# Designing a nanobody against a NinX family protein

The target was a NinX family phage protein from Ralstonia solanacearum.

Target sequence: RLPDHYWERRVKVAELQGALLDYWVVRAQGDEPAYIWQNGARCASRNGIPVRYSSDWAQGGPLIESGLITLLYLPIDERGKLGTWEASFSDETGFEATNPLVAAMRAYVASAFGPEVPDETPAFSASAKRGIGKR

Starting nanobody, numbered sequentially along the chain: EVQLVESGGGLVQAGGSLRLSCAASGSFSSKNSTRWYRQAPGKQRELVASILADGVALYVDSVKGRFTISRDNAENTLYLQMNSLKPEDTAVYYCWDRPGLLSGIEYWGQGTQVTVSS

A model of the two together, with the target as the first chain:
Amino acid sequence: RLPDHYWERRVKVAELQGALLDYWVVRAQGDEPAYIWQNGARCASRNGIPVRYSSDWAQGGPLIESGLITLLYLPIDERGKLGTWEASFSDETGFEATNPLVAAMRAYVASAFGPEVPDETPAFSASAKRGIGKR
Amino acid sequence: EVQLVESGGGLVQAGGSLRLSCAASGSFSSKNSTRWYRQAPGKQRELVASILADGVALYVDSVKGRFTISRDNAENTLYLQMNSLKPEDTAVYYCWDRPGLLSGIEYWGQGTQVTVSS
């Protein structure tokens, strides 16, 4: 068994996605998030209202502006047909993702908390994924 | 500063396999992709595959389904498994890492030769 401090779980901001990413975006705004059940899945909420910052431009876009997030397209092949997006908040390195809003929300969270955060994965979805493991 | 050293290249017959490794002297970028590029004689250097920090892998069409990129963060090593090799895969293969766009800094390995004979 590991010492007691190994019981604390942390996840890299670069790996956050979905409801967990949105959860931390709520905390980065200074609010207290919660999870709610919506349409067969867990969704983060802000002040009791469902949020989808990392998948809804109307919600996440204003945070790009207010967070002063730089967003750049990175072509992967010579023709620029395949690429990724990098988002940053004035440091030398940013967060790269295939979805620009995901990249931007990761940068927004990291601007408040740095590169790692506690693992706040919803407990109820863990029981539905028994035996699979979270990654 | 990160130094990148490729290995695993060589001569192989068409249809064969090779596994390339790239050892980093420090940590690969924790937020951005690391990539394999290749350069055939008389041609421009081209992307082969990219793996993002969250594990998502991207491939150019010419290698998709045949090559697999992976990264071992504990060993600071990037891999390229190349299967079903073709003569057109003959090139010098380069490991690439970039800490961020604002710095403009890119790290390149010295390259490892892959030659696929018919």
């Amino acid at each position: 068994r590991l010492p007691d401090h190994y019981w604390e779980r942390r996840v890299k901001v670069a790996e956050l996605q979905g409801a967990l990413l949105d959860y931390w975006v709520v905390r980065a705004q200074g609010d207290e998030p919660a999870y709610i059940w919506q349409n067969g899945a867990r969704c983060a909420s802000r002040n009791g209202i469902p949020v989808r910052y990392s998948s809804d431009w109307a919600q996440g876009g204003p945070l790009i502006e207010s967070g002063l997030i730089t967003l750049l397209y990175l072509p992967i092949d010579e023709r620029g047909k395949l690429g990724t997006w990098e988002a940053s908040f004035s440091d030398e390195t940013g967060f790269e993702a295939t979805n620009p809003l995901v990249a931007a929300m990761r940068a927004y969270v990291a601007s408040a908390f740095g590169p790692e955060v506690p693992d706040e994965t919803p407990a109820f979805s863990a029981s539905a994924k028994r035996g699979i493991g979270k990654r | 500063e990160v130094q990148l050293v490729e290995s695993g290249g060589g001569l192989v017959q068409a249809g064969g396999s090779l596994r390339l490794s790239c050892a980093a002297s420090g940590s690969f970028s924790s937020k951005n992709s690391t990539r394999w590029y290749r350069q055939a004689p008389g041609k421009q250097r081209e992307l082969v595959a990219s793996i993002l920090a969250d594990g998502v892998a991207l491939y150019v069409d010419s290698v998709k389904g045949r090559f697999t990129i992976s990264r071992d963060n504990a060993e600071n090593t990037l891999y390229l498994q190349m299967n079903s090799l073709k003569p057109e895969d003959t090139a010098v293969y380069y490991c690439w890492d970039r800490p961020g766009l604002l710095s403009g800094i890119e790290y390149w390995g010295q390259g490892t030769q892959v030659t696929v004979s018919s």

All structures and outcomes were computed rather than measured, with each effect reflecting how a model rated the predicted interface.

## 1. P99M/L101Q

In the binder's CDR3 loop, P99 grazed target T93, while L101 lay against target L72, L74 and E86. Per the model, binding after P99M/L101Q moved neither up nor down appreciably, so the starting design remained the template, the best design so far.

M99 made no lasting contact. Q101 lost both target leucines but kept E86 and hydrogen-bonded to target S88. A polar bond may have offset the lost hydrophobic packing, although the two mutations' effects could not be separated.

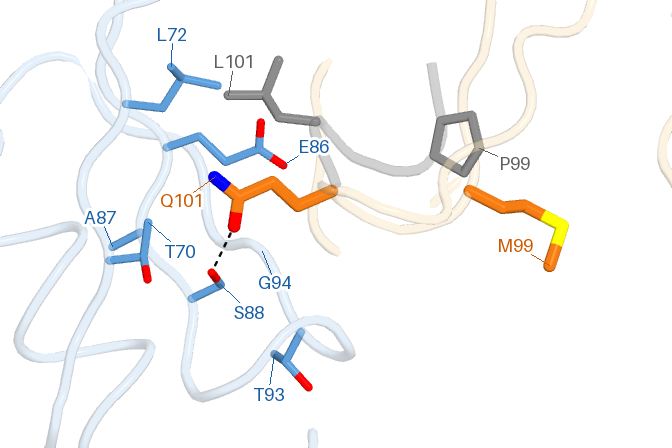
P99M/L101Q, with old side chains gray, new ones orange, and target residues including L72, E86, S88 and T93 blue. Dashes in these pictures mark polar contacts in a single prediction; some don't hold up in repeat predictions, and the text doesn't count them.

## 2. P99E

This candidate changed only P99, the binder's light contact with target T93. By the model's reckoning, the P99E variant was a stronger binder than the template, and it took over that role.

E99 had no steady partner, but binder R35 gained contact with target I76, and framework residue L47 with target D77. Removing proline's backbone constraint may have let the binder settle differently.

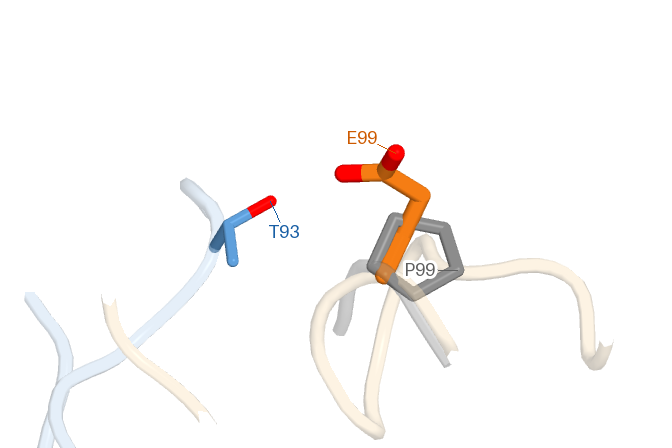
P99E beside target T93.

## 3. S50D

Binder S50, in CDR2, only brushed target I76. Given S50D, the nanobody was predicted to bind worse than the template, so serine stayed.

D50 rested against I76 but brought its negative charge close to target E96, suggesting repulsion. Binder L47 and L101 also lost contact with target D77 and L74, respectively.

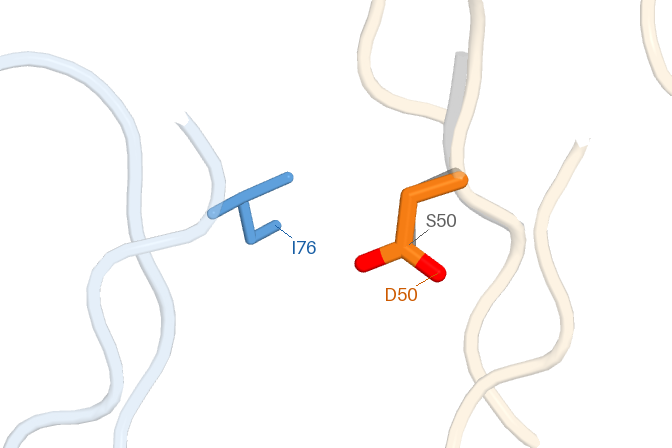
S50D beside target I76.

## 4. K31N

In CDR1, binder K31 lay along target T93, G94 and F95, hydrogen-bonding to the T93 backbone and pairing its own backbone with that of target E96. From what the model said, K31N likely enhanced binding, and it joined the template.

N31 kept the F95 and E96 contacts and bonded to the G94 backbone instead. Binder L101 moved from target L72 and L74 to D91, E92 and T93. The shorter side chain may have made room for CDR3 beside this target loop.

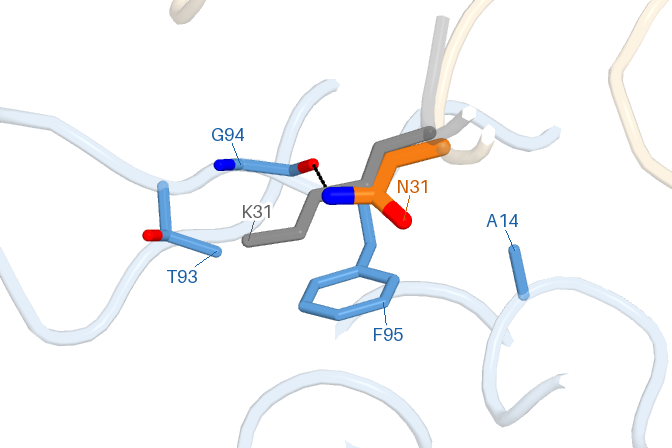
K31N with target T93, G94 and F95.

## 5. L52I

Binder L52, in CDR2, sat on the target strand residues T84, E96 and A97. For the L52I variant, the predicted strength of binding shrank, and the template kept leucine.

I52 retained E96 and A97 but lost T84, and binder N31 and L102 each lost a hydrogen bond. Isoleucine branches closer to the backbone, which probably limited its reach across the strands.

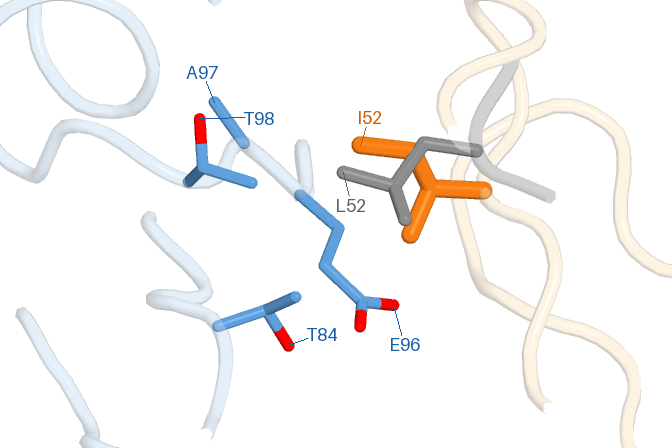
L52I with target T84, E96, A97 and T98.

## 6. L102Y

Binder L102, in CDR3, touched target L74 and hydrogen-bonded through its backbone to target E86. Per the model, binding after L102Y moved upward relative to the template, and the mutation was carried forward.

Y102 preserved those interactions and added packing against target L72 and E86, while binder R98 gained a salt bridge to target E96. The broad aromatic ring probably covered the target's leucine patch more fully.

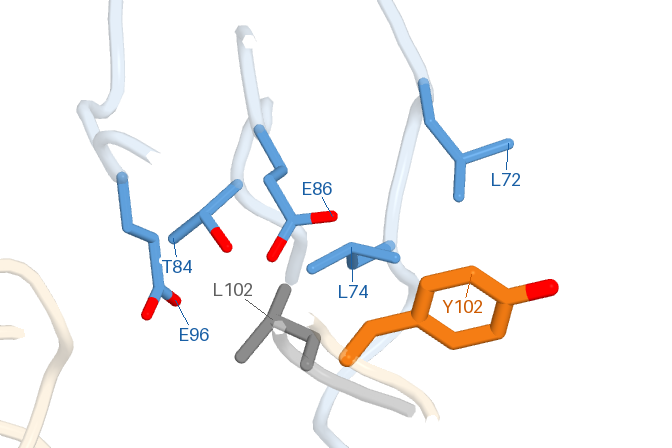
L102Y with target L72, L74, E86 and E96.

## 7. S50G/L58G

In the binder's CDR2, S50 lightly touched target I76, and L58 leaned on target T98. By the model's reckoning, the S50G/L58G variant was a far weaker binder than the template, and it was dropped.

The model could not place this candidate reliably, so no contacts could be read. Glycines remove packing surface and loosen the backbone, either of which might have mattered, but neither mutation could be blamed alone.

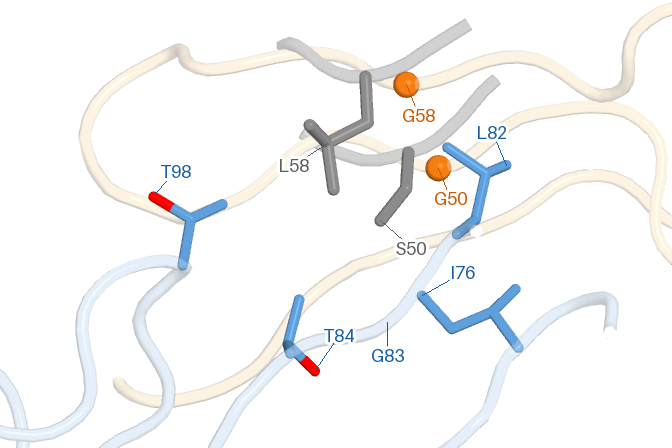
S50G/L58G with target I76, L82 and T98.

## 8. L52M

Binder L52 still spanned target T84, E96 and A97. Given L52M, the nanobody was expected to bind about as well as the template, which stayed unchanged.

M52 held the same partners and also reached target T98, without evident benefit. Together with the isoleucine result, this suggested that reaching T84 mattered more than extending farther.

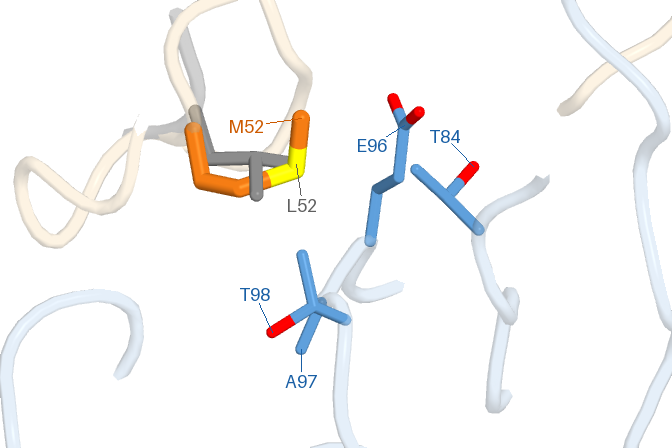
L52M against target T84, E96, A97 and T98.

## 9. L101Y

In the template's CDR3, L101 nestled among target E86, D91, E92 and T93. From what the model said, L101Y likely diminished binding, so leucine was retained.

Y101 exchanged those partners for target S88. Binder N31 lost its bond to target G94, and binder L47 its hold on target D77 and E78. The rigid ring may have fitted poorly beside the target loop and shifted the binder.

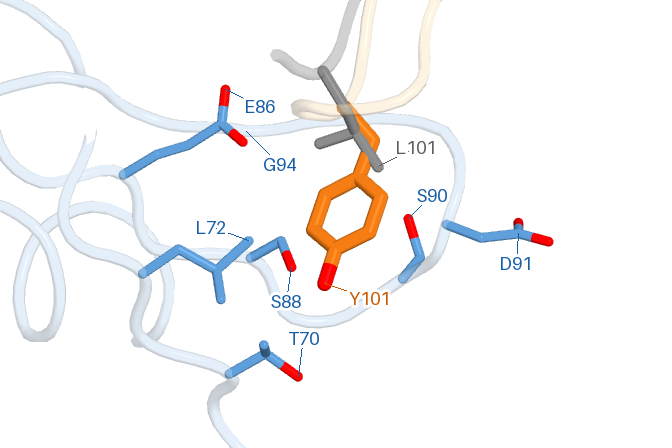
L101Y with target E86, S88 and D91.

## 10. S33H/L58Y

Binder S33, in CDR1, hydrogen-bonded to target E96 through both backbone and side chain, while binder L58 touched target T98. For the S33H/L58Y variant, the computed strength of binding shrank sharply, and the template stood.

No dependable bound arrangement emerged. Histidine may have disrupted the close bonding to E96, or tyrosine may have crowded its neighbours, but the paired mutations left the cause open.

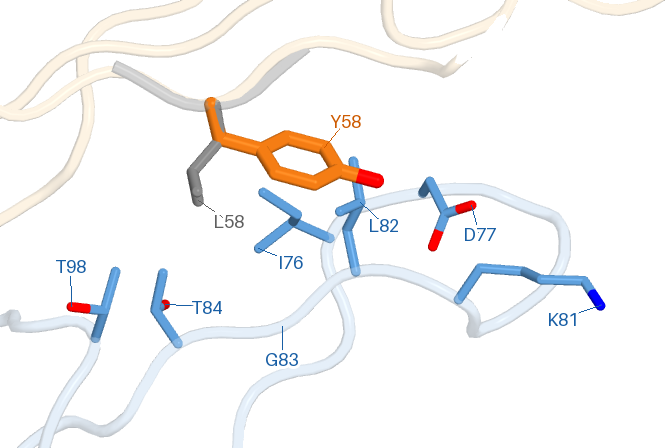
L58Y, with the variant laid onto the template's pose, near target I76, L82 and T98.

## 11. D54I

Binder D54, in CDR2, lay against target R106 and formed a salt bridge with it. Per the model, binding after D54I moved steeply downward relative to the template, so aspartate stayed.

I54 touched target E15 instead, and binder L52 lost target T84. A hydrocarbon side chain cannot complement arginine's positive charge, so the missing salt bridge was the likely cause.

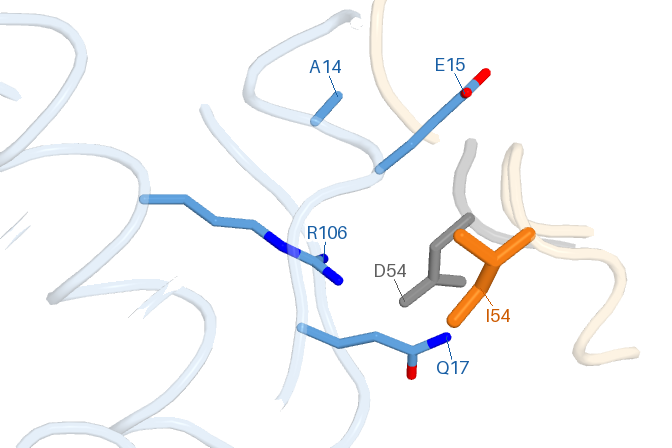
D54I with target E15 and R106.

## 12. R98L

Binder R98, in CDR3, formed salt bridges with target E86 and E96. By the model's reckoning, the R98L variant was a much weaker binder than the template, and it was discarded.

L98 found no stable partner, and binder Y102 lost target L72. Leucine offered neither the length nor the positive charge that this acidic pair apparently favored.

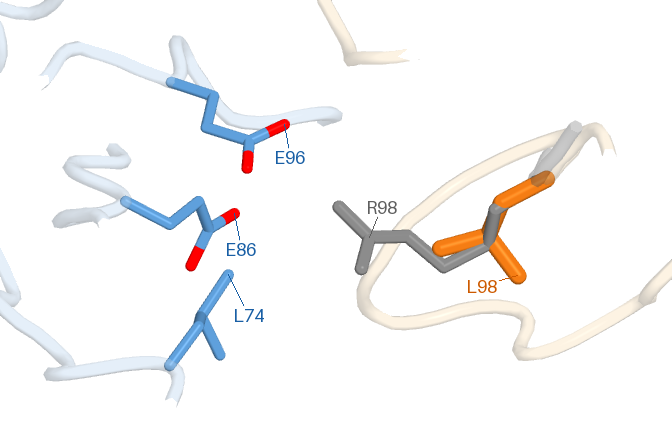
R98L with target L74, E86 and E96.

## 13. T34L/I105P

Neither binder T34 in CDR1 nor I105 in CDR3 touched the target consistently. Given T34L/I105P, the nanobody was predicted to bind better, and both mutations entered the template.

The new residues made no steady contact either, and binder N31 lost its bond to target G94, so the contacts did not explain the gain. Better internal packing or a stiffer CDR3 was possible, but neither mutation was tested alone.

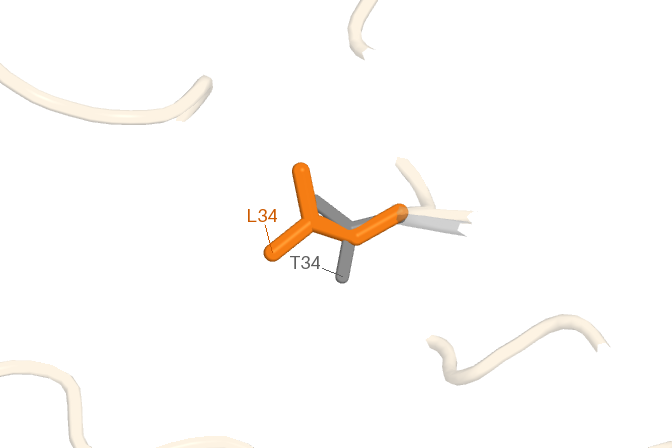
T34L, with no target residue close enough to draw.

## 14. Y102L

This candidate restored leucine at binder Y102, whose ring covered target L72, L74 and E86. From what the model said, Y102L likely diminished binding, and the template kept tyrosine.

L102 retained only the L74 contact and its backbone bond to E86, and binder R98 lost its bridge to target E96. This mirrored candidate 6, suggesting that the ring both added packing and supported that bridge.

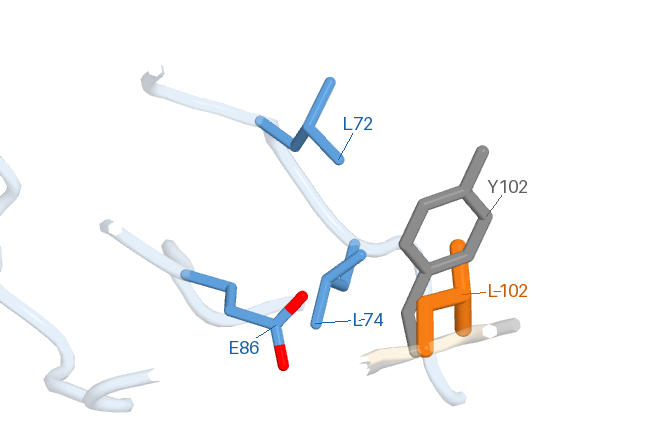
Y102L with target L72, L74 and E86.

## 15. D54V

Binder D54 was still paired with R106 on a target helix. For the D54V variant, the modelled strength of binding fell far below that of the template, which was kept.

Like isoleucine, valine met target E15 instead of R106, and binder S33 lost its backbone bond to target E96. A smaller hydrophobic residue thus offered no rescue, again implicating the lost charge.

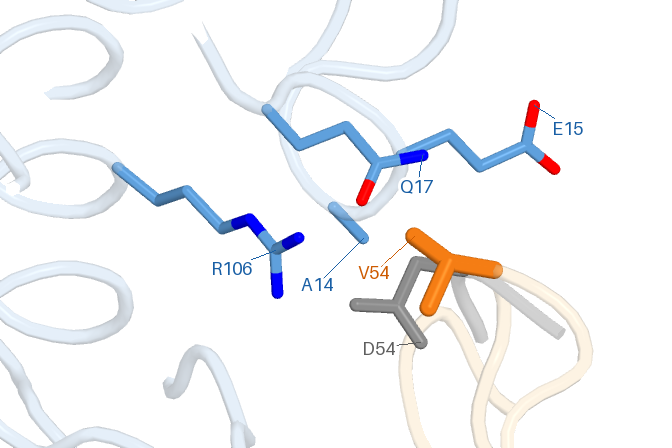
D54V near target E15 and R106.

## 16. G100M

Binder G100, in CDR3, skimmed target E86 and E92. Per the model, binding after G100M moved downward relative to the template, so glycine remained.

M100 merely grazed target T93, while binder R98 lost both salt bridges and binder L101 lost target D91. Glycine probably allowed a loop shape that positioned these neighbours.

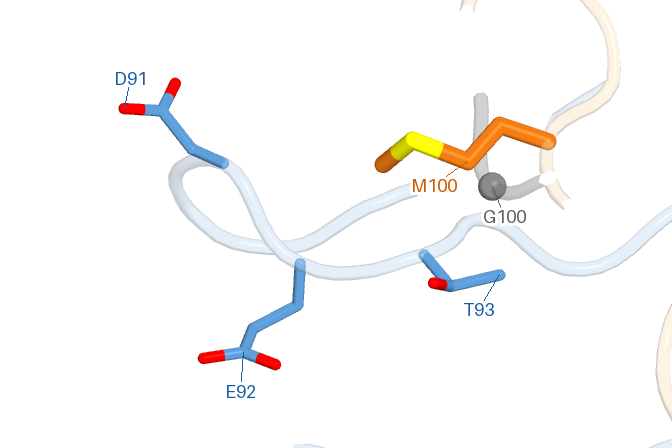
G100M with target D91, E92 and T93.

## The final design and what the predictions favor

The best design was candidate 13, carrying K31N/T34L/P99E/L102Y/I105P. It was predicted to bind far better than the starting nanobody, with a confidently modelled interface.

Final sequence: EVQLVESGGGLVQAGGSLRLSCAASGSFSSNNSLRWYRQAPGKQRELVASILADGVALYVDSVKGRFTISRDNAENTLYLQMNSLKPEDTAVYYCWDREGLYSGPEYWGQGTQVTVSS

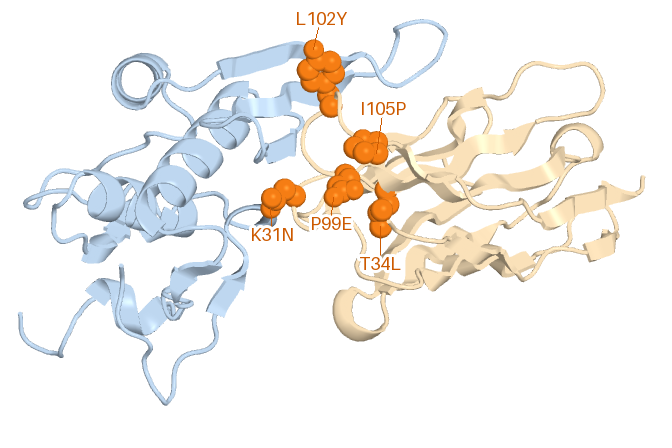
The final complex, with the target pale blue, the binder pale orange and the mutated side chains as orange spheres.

The predictions favored complementary charges: binder D54 against target R106, and binder R98 against target E86 and E96. Around these, they favored asparagine over lysine at binder position 31, leucine or methionine at 52, leucine over tyrosine at 101, and tyrosine at 102 to cover the target's leucine patch. Binder S33, R35, L47 and L58 completed the interface, although none was mutated alone. P99E and the T34L/I105P pair appeared to help indirectly.

The binder changes to avoid, by these predictions, were hydrophobic replacements at 54 or 98, a negative charge at 50, isoleucine at 52, added bulk at 100, and the pairs S50G/L58G and S33H/L58Y.